# Design review: a minibinder for a DUF3179 domain-containing protein

The target was a DUF3179 domain-containing protein from Gammaproteobacteria.

Target sequence: MFNTPFNDIRLKNKQEVLALRFAGAPKNQLAIDTQFLIENPLYTNKVGQQKLIVLTDNTGANRVYDPEEVLLIHYDQDTTLTDNKGNRWLLTEGALTAADGKQLKRLPYHRAFWFGWYATYPNTRLIK

Starting binder: GLFMRIYPVKSEEEVEKVLKKYGFSLSDLRPLEDYAYYSSNKSDKSNIVVVYDKKRKRLRVYEL

In silico complex, binder last:
């Protein structure tokens, strides 16, 4: 039992984060404040070499996809996205799908309290 | 690689101030959807896309 407090002033301990790590980048982790995602329903980042986009719908549900080389610039918070070339994409649970049938696959994520994530990954990046 | 910044913007004056840092003005923005506006600036040394989400009061800047 360690008597060291697990505090990080960047975020309140019981604030929920959407948390990302991938086996191909075990030393790279990313935590994103879920309140930030409500305020930014189309959000792009990466963990190691894995690009990702986090979509937050009008109910607050988060979904994570691999955008590959596509730059998505608009999300209606329902099923429709638009890329920077004007192409439209449809959101499903498993993929984002373009009219030509190209699919951007879903990526796994974890939801956690900040204190729990920070205790496990003290060098995690945090977006708030 | 892709790099994105998000600027909270409370007014069109703040939008213009941030856009100016990247070489854009409000008059460069073209309609996208749902009160969202965008523009891009392409050069040999940089590709920048800006998206102003007026509904959310956010300016997103993508550096490609």
């Amino acid at each position: 039992m360690f008597n060291t407090p697990f505090n990080d002033i960047r975020l309140k301990n019981k604030q929920e984060v959407l948390a990302l790590r991938f086996a191909g980048a075990p030393k790279n982790q990313l935590a994103i404040d879920t309140q930030f995602l409500i305020e930014n329903p189309l959000y792009t980042n990466k963990v190691g070499q894995q690009k990702l986009i986090v979509l937050t719908d009008n109910t607050g549900a988060n979904r994570v996809y691999d955008p590959e080389e596509v730059l998505l610039i608009h999300y209606d918070q329902d099923t429709t996205l638009t890329d920077n070339k004007g192409n439209r994409w449809l959101l499903t649970e498993g993929a984002l799908t373009a009219a030509d049938g190209k699919q951007l696959k879903r990526l796994p994520y974890h939801r956690a309290f900040w204190f729990g994530w920070y205790a496990t990954y003290p060098n995690t990046r945090l977006i708030k | 690689g892709l790099f994105m910044r998000i600027y909270p913007v409370k007014s069109e004056e703040e939008v213009e101030k941030v856009l100016k840092k990247y070489g854009f003005s409000l008059s460069d923005l073209r309609p996208l959807e749902d009160y969202a506006y965008y523009s891009s600036n392409k050069s040999d040394k940089s590709n920048i896309v800006v998206v102003y989400d007026k509904k959310r009061k956010r300016l997103r800047v993508y550096e490609l």

All structures and binding effects described here were predicted by computation and are not experimental findings.

## The contacts around target Tyr43, Pro41 and His74

The first mutant combined Leu2→Met, Ile6→Phe, Asp34→Glu and Ala36→Lys in the binder. Leu2 had rested on target Thr44 and Ile6 on target Tyr43, while Asp34 hydrogen-bonded to target His74 and Ala36 grazed it. The calculation strongly disfavored the set. No reliable binding arrangement emerged, so no single mutation could be blamed.

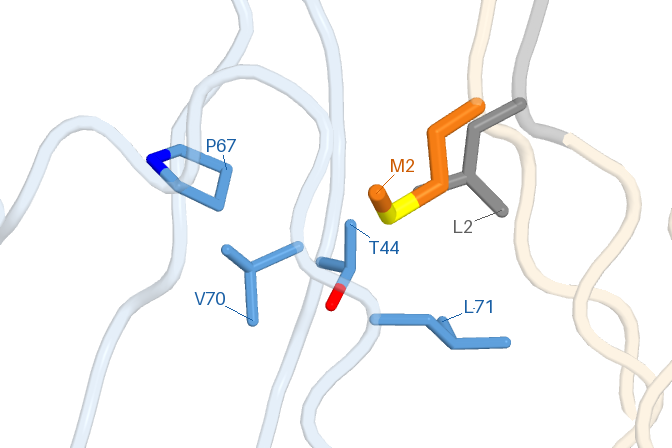
Leu2→Met near target Thr44, Pro67, Val70 and Leu71, with the old side chain in gray, the new one in orange and target residues in blue. Here and below, any dashes link polar atoms that lie close in one sampled model; the description keeps to bonds found in a majority of the models.

Arg56→Gln changed a binder loop residue that lay against target Pro41 and hydrogen-bonded to target Gln77. It was disfavored. Glutamine kept the proline contact but lost the hydrogen bond, probably for lack of arginine's reach.

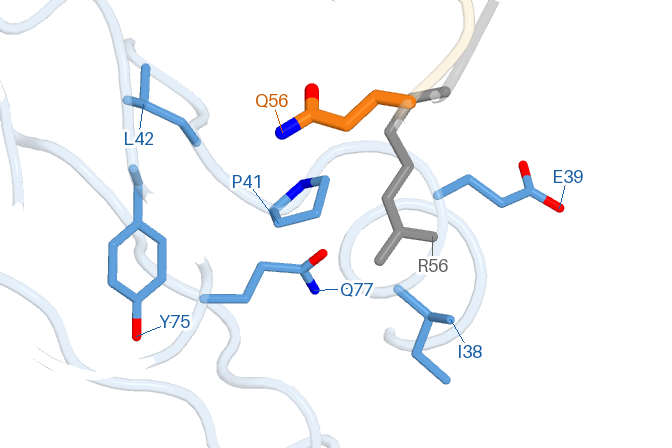
Arg56→Gln beside target Pro41 and Gln77.

Leu32→Ile, Glu33→Asn, Ala36→Leu and Leu64→Ile came together. The first three original residues all touched target His74; Leu32 also met target Ile73, Glu33 formed a salt bridge with target Arg88, and Leu64 covered target Leu71. The calculation disfavored this mutant. Leu36 gained packing on the histidine, but Ile32 left it, Asn33 lost the salt bridge, and Ile64 only brushed the target leucine. Together these losses may have outweighed the gain.

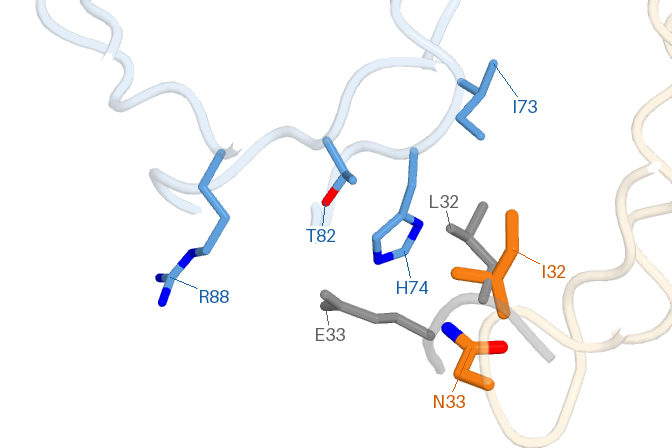
Leu32→Ile and Glu33→Asn near target Ile73, His74 and Arg88.

## The polar edge at target Glu39 and Asn40

Arg60→Trp replaced a binder strand residue that hydrogen-bonded to the backbone of target Ile73. The change was disfavored by the calculation. Tryptophan settled against target Asn40 and Tyr43, packing that apparently did not repay the lost hydrogen bond.

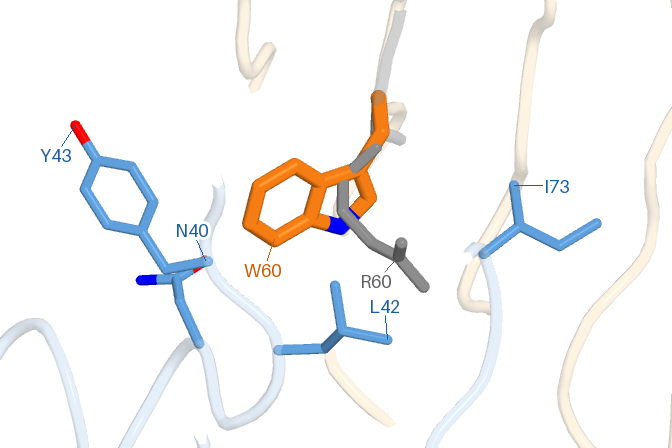
Arg60→Trp among target Asn40, Tyr43 and Ile73.

Another mutant carried Glu33→Ala, Tyr38→Trp, Arg56→Glu and Arg58→Leu. The original residues had engaged, respectively, target His74 and Arg88, Ile73, Pro41 and Gln77, and Glu39. It was heavily disfavored, and the model could not place it with confidence. Removing two salt bridges while putting an acid near target Glu39 may have contributed.

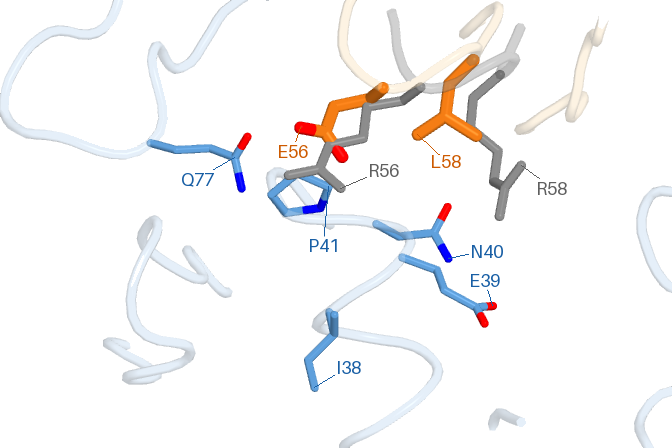
Arg56→Glu and Arg58→Leu near target Glu39, Pro41 and Gln77.

Arg58→Tyr altered only the binder's salt-bridge partner for target Glu39. The calculation disfavored it. Tyrosine merely skimmed target Glu39 and Asn40, suggesting that a neutral ring was a poor substitute for the charge pair.

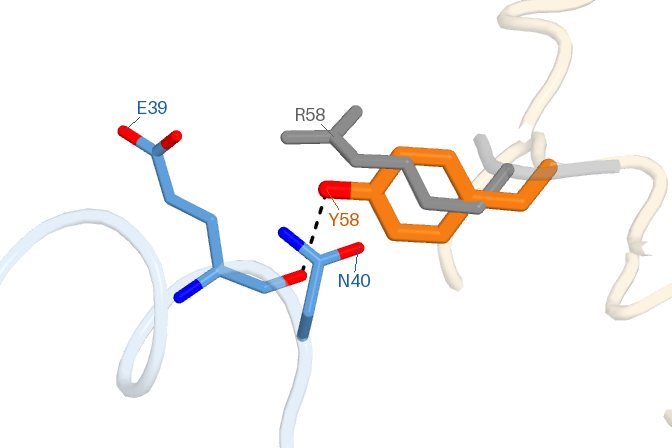
Arg58→Tyr beside target Glu39 and Asn40.

Arg60→Phe returned to the residue bonded to the target Ile73 backbone. This mutant was disfavored. The ring made only glancing contact with target Asn40 and Leu42, and its inability to hydrogen-bond probably mattered at this partly polar site.

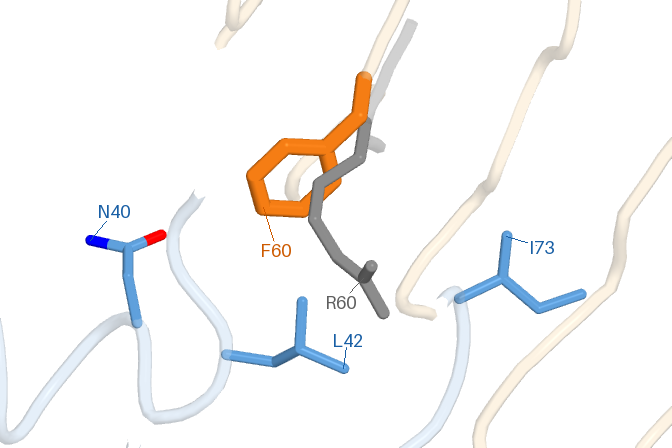
Arg60→Phe near target Asn40, Leu42 and Ile73.

## The nonpolar surfaces at target Leu71, Ile73 and Tyr43

Val49→Met lengthened a binder strand residue that sat on target Leu71. The calculation disfavored the substitution. Methionine shifted to target Ile73 and Asn84, and binder Tyr38 lost its own contact with that isoleucine. The longer chain seemed to crowd a neighbor while abandoning its original partner.

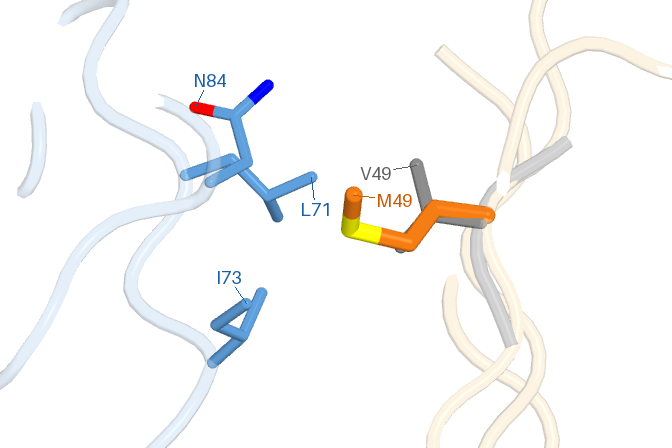
Val49→Met among target Leu71, Ile73 and Asn84.

Met4→Arg put a charge where the binder had lain across target Tyr43 and Thr44. It was strongly disfavored. Arginine hardly reached either residue, and despite small gains elsewhere, binder Ile6 came off target Tyr43 and binder Leu64 off target Leu71. A charged side chain likely disrupted this nonpolar packing.

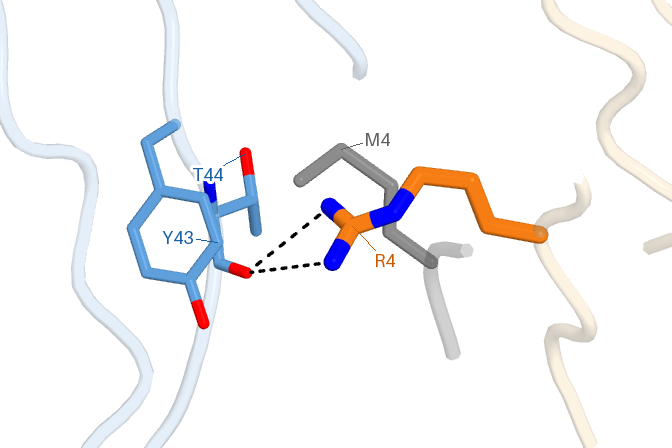
Met4→Arg beside target Tyr43 and Thr44.

Leu2→Val, Glu33→Met, Tyr38→Glu and Arg56→Lys were then combined. The old residues had touched, in turn, target Thr44, His74 and Arg88, Ile73, and Pro41 and Gln77. The mutant was sharply disfavored and gave no dependable complex. An acid facing target Ile73 was one plausible liability among several.

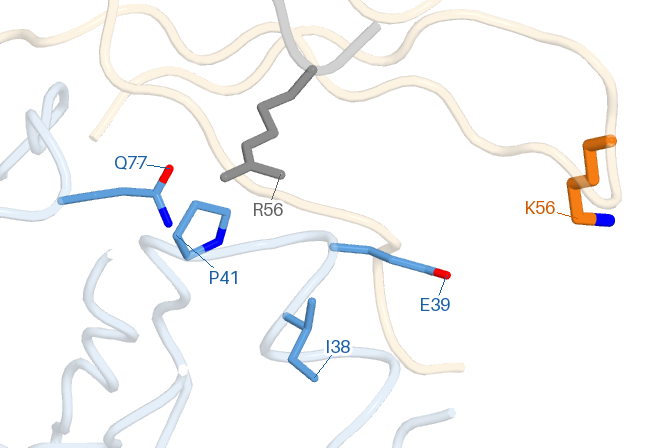
Arg56→Lys near target Pro41 and Gln77, overlaid on the working design's pose.

The next mutant joined Leu2→Phe, Ala36→Val, Ser40→Gln and Tyr62→Trp. Leu2 had rested on target Thr44, Ala36 had grazed target His74, Ser40 had no steady partner, and Tyr62 lay on target Leu71. The calculation favored it, and it became the working design, with all four mutations carried forward.

Trp62 spanned target Leu71 and Ile73, Val36 packed on target His74, and Gln40 hydrogen-bonded to target Asn84. Phe2 made only light contacts, including target Thr44 and Lys51, while binder Glu33 gained a hydrogen bond to the histidine. Larger side chains probably filled gaps along the interface, though none could be credited alone.

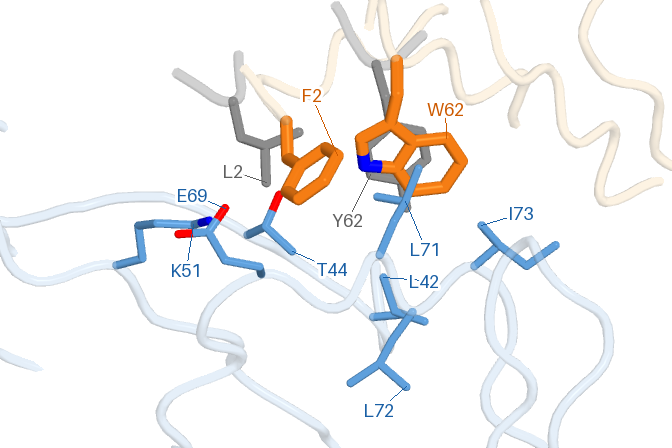
Tyr62→Trp and Leu2→Phe near target Thr44, Lys51, Leu71 and Ile73.

## The two flanks of target Ile73 and His74

Glu33→Ala trimmed the binder residue that now packed against and hydrogen-bonded to target His74. It was strongly disfavored by the calculation. Alanine held no steady contact, and the surrounding interface rearranged: binder Leu32 left the histidine, Tyr38 left target Ile73, and Gln40 lost its bond to target Asn84. In this background, the glutamate apparently helped hold that flank in position.

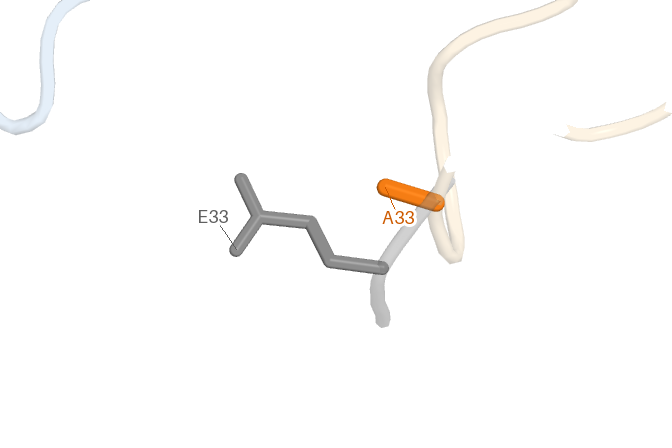
Glu33→Ala, with the previous binder overlaid on the new pose and no target residue near enough to draw.

Arg60→Tyr again replaced the hydrogen-bond donor to the target Ile73 backbone. This mutation was favored and joined the working design. Tyr60 hydrogen-bonded to target Asn40, as binder Arg58 lost its bond to that residue. Binder Glu33 traded its hydrogen bond to target His74 for a salt bridge with target Arg88.

The hydroxyl plausibly explained why tyrosine fared differently from phenylalanine and tryptophan, neither of which formed that bond to the asparagine. Those rings had been tested in the starting binder, however, so the comparison was imperfect.

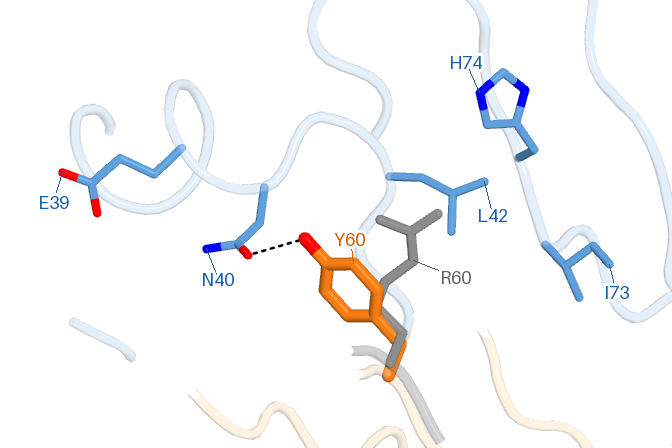
Arg60→Tyr near target Asn40, Leu42 and Ile73.

## The span from target Leu42 to Asn84

Met4→Leu, Leu32→Glu, Val49→Thr and Arg56→Lys formed one mutant. Met4 had covered target Leu42 and Tyr43, Leu32 target Ile73 and His74, and Val49 target Leu71 and Asn84. Arg56 had lain on target Pro41 and bonded to target Gln77 and the Glu39 backbone. The calculation heavily disfavored the combination, leaving its placement uncertain. Making two nonpolar contacts polar may have been costly.

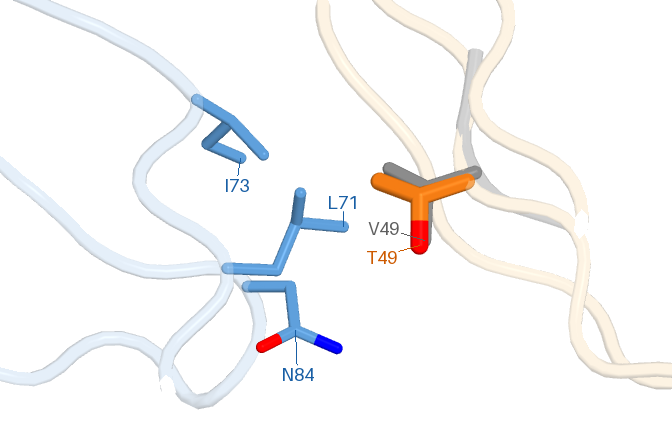
Val49→Thr near target Leu71, Ile73 and Asn84, overlaid on the working design's pose.

Met4→Phe, Leu32→Val, Val49→Ser and Leu64→Ala revisited three of those sites, along with the binder's terminal contact on target Leu71. This set was strongly disfavored, with no trustworthy bound structure. Three side chains shrank, which probably thinned the cover over target Leu71 and Ile73.

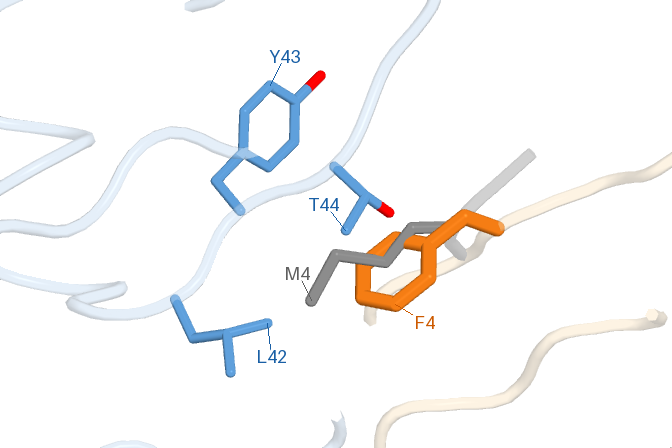
Met4→Phe near target Leu42, Tyr43 and Thr44, overlaid on the working design's pose.

Met4→Phe was also tried with Ile6→Val, Arg56→Asn and Leu64→Val. Ile6 had packed on target Phe36 and Tyr43, and the other three held the contacts just described. The calculation disfavored this mutant by a wide margin and settled on no clear arrangement. The shorter residues may have fallen short of their partners, although the phenylalanine could also have been responsible.

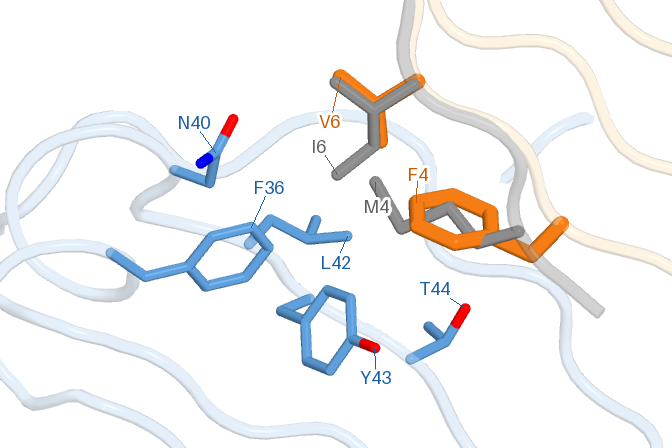
Met4→Phe and Ile6→Val near target Phe36, Leu42 and Tyr43, overlaid on the working design's pose.

Phe2→Gln, Tyr38→Val, Val51→Met and Trp62→Thr were made together. Phe2 had leaned on target Lys51, and Tyr38 and Val51 on target Ile73. Trp62 had covered target Leu71 and Ile73 and, by this stage, hydrogen-bonded to target Thr44. The mutant was strongly disfavored and could not be positioned reliably. Losing three aromatic rings likely removed much of the contact surface.

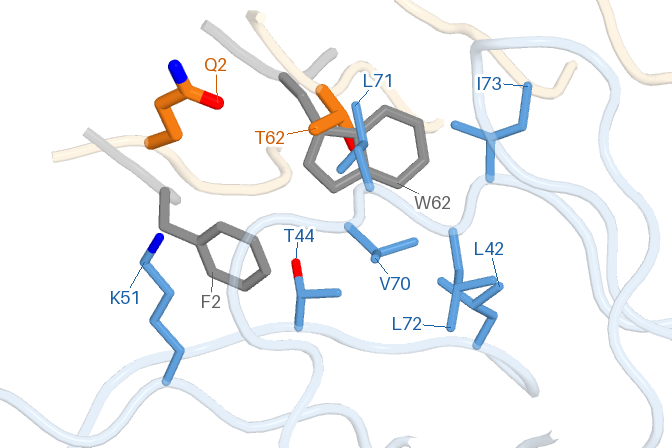
Phe2→Gln and Trp62→Thr near target Thr44, Lys51, Leu71 and Ile73, overlaid on the working design's pose.

Phe3→Leu, Leu26→Phe, Glu33→Ala and Asn47→His made up another mutant. Of the original residues, only Glu33 had steady contacts, with target His74 and Arg88. The calculation favored the set, and all four mutations were kept. Ala33 packed on the histidine without the salt bridge, His47 brushed target Asn84, and Leu3 and Phe26 had no steady partners.

These contacts did not explain the gain. Because Glu33→Ala alone had been strongly disfavored earlier, its effect seemed to depend on the rest of the binder, which now included Tyr60 and three accompanying mutations.

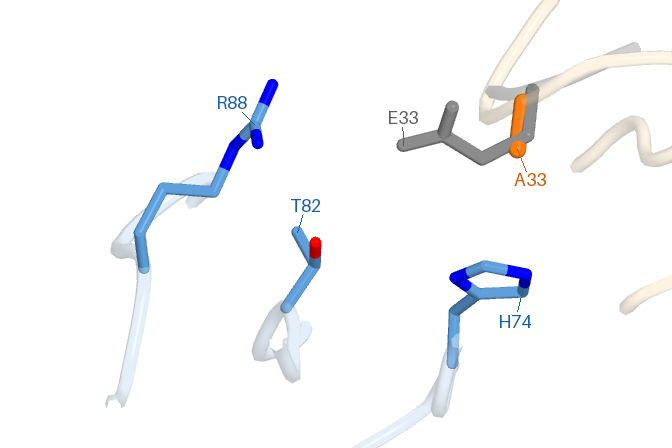
Glu33→Ala near target His74, Thr82 and Arg88.

## What the target wanted from a binder

That mutant was the best design overall, strongly favored over the start and with a confidently predicted interface.

Final binder: GFLMRIYPVKSEEEVEKVLKKYGFSFSDLRPLADYVYYSQNKSDKSHIVVVYDKKRKRLYVWEL

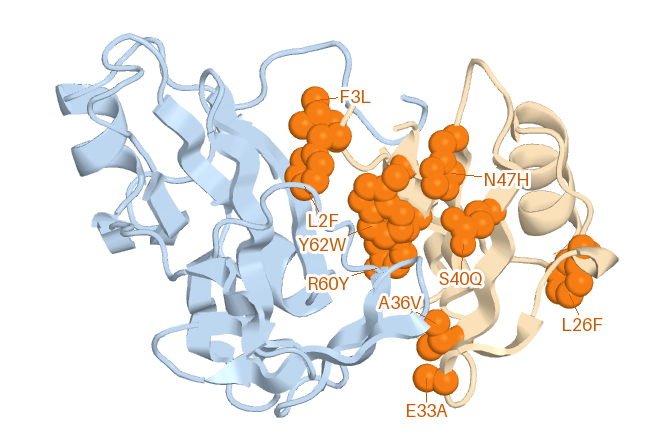
The final complex, with the target in pale blue, the binder in pale orange and side chains that differ from the start as orange spheres.

The predictions favored broad nonpolar cover of target Leu71, Ile73 and His74, supplied by binder Leu32, Val36, Tyr38, Val49, Val51, Trp62 and Leu64. A second patch around target Tyr43 and Thr44 took hydrophobic residues at binder positions 2, 4 and 6. Single mutations argued for keeping position 4 uncharged and position 49 compact.

Around these patches, the calculation favored polar groups with enough reach: binder Arg56 to target Gln77, Tyr60 to target Asn40 and, as part of a combined change, Gln40 to target Asn84. Arginine was preferred to tyrosine at binder position 58, although its salt bridge was absent from the final model. Position 33 depended on context, accepting alanine in one background but not another.

The changes to avoid, by these predictions, were shortening Arg56, placing a ring without a hydroxyl at binder position 60, and shrinking several nonpolar contacts or making them polar at once.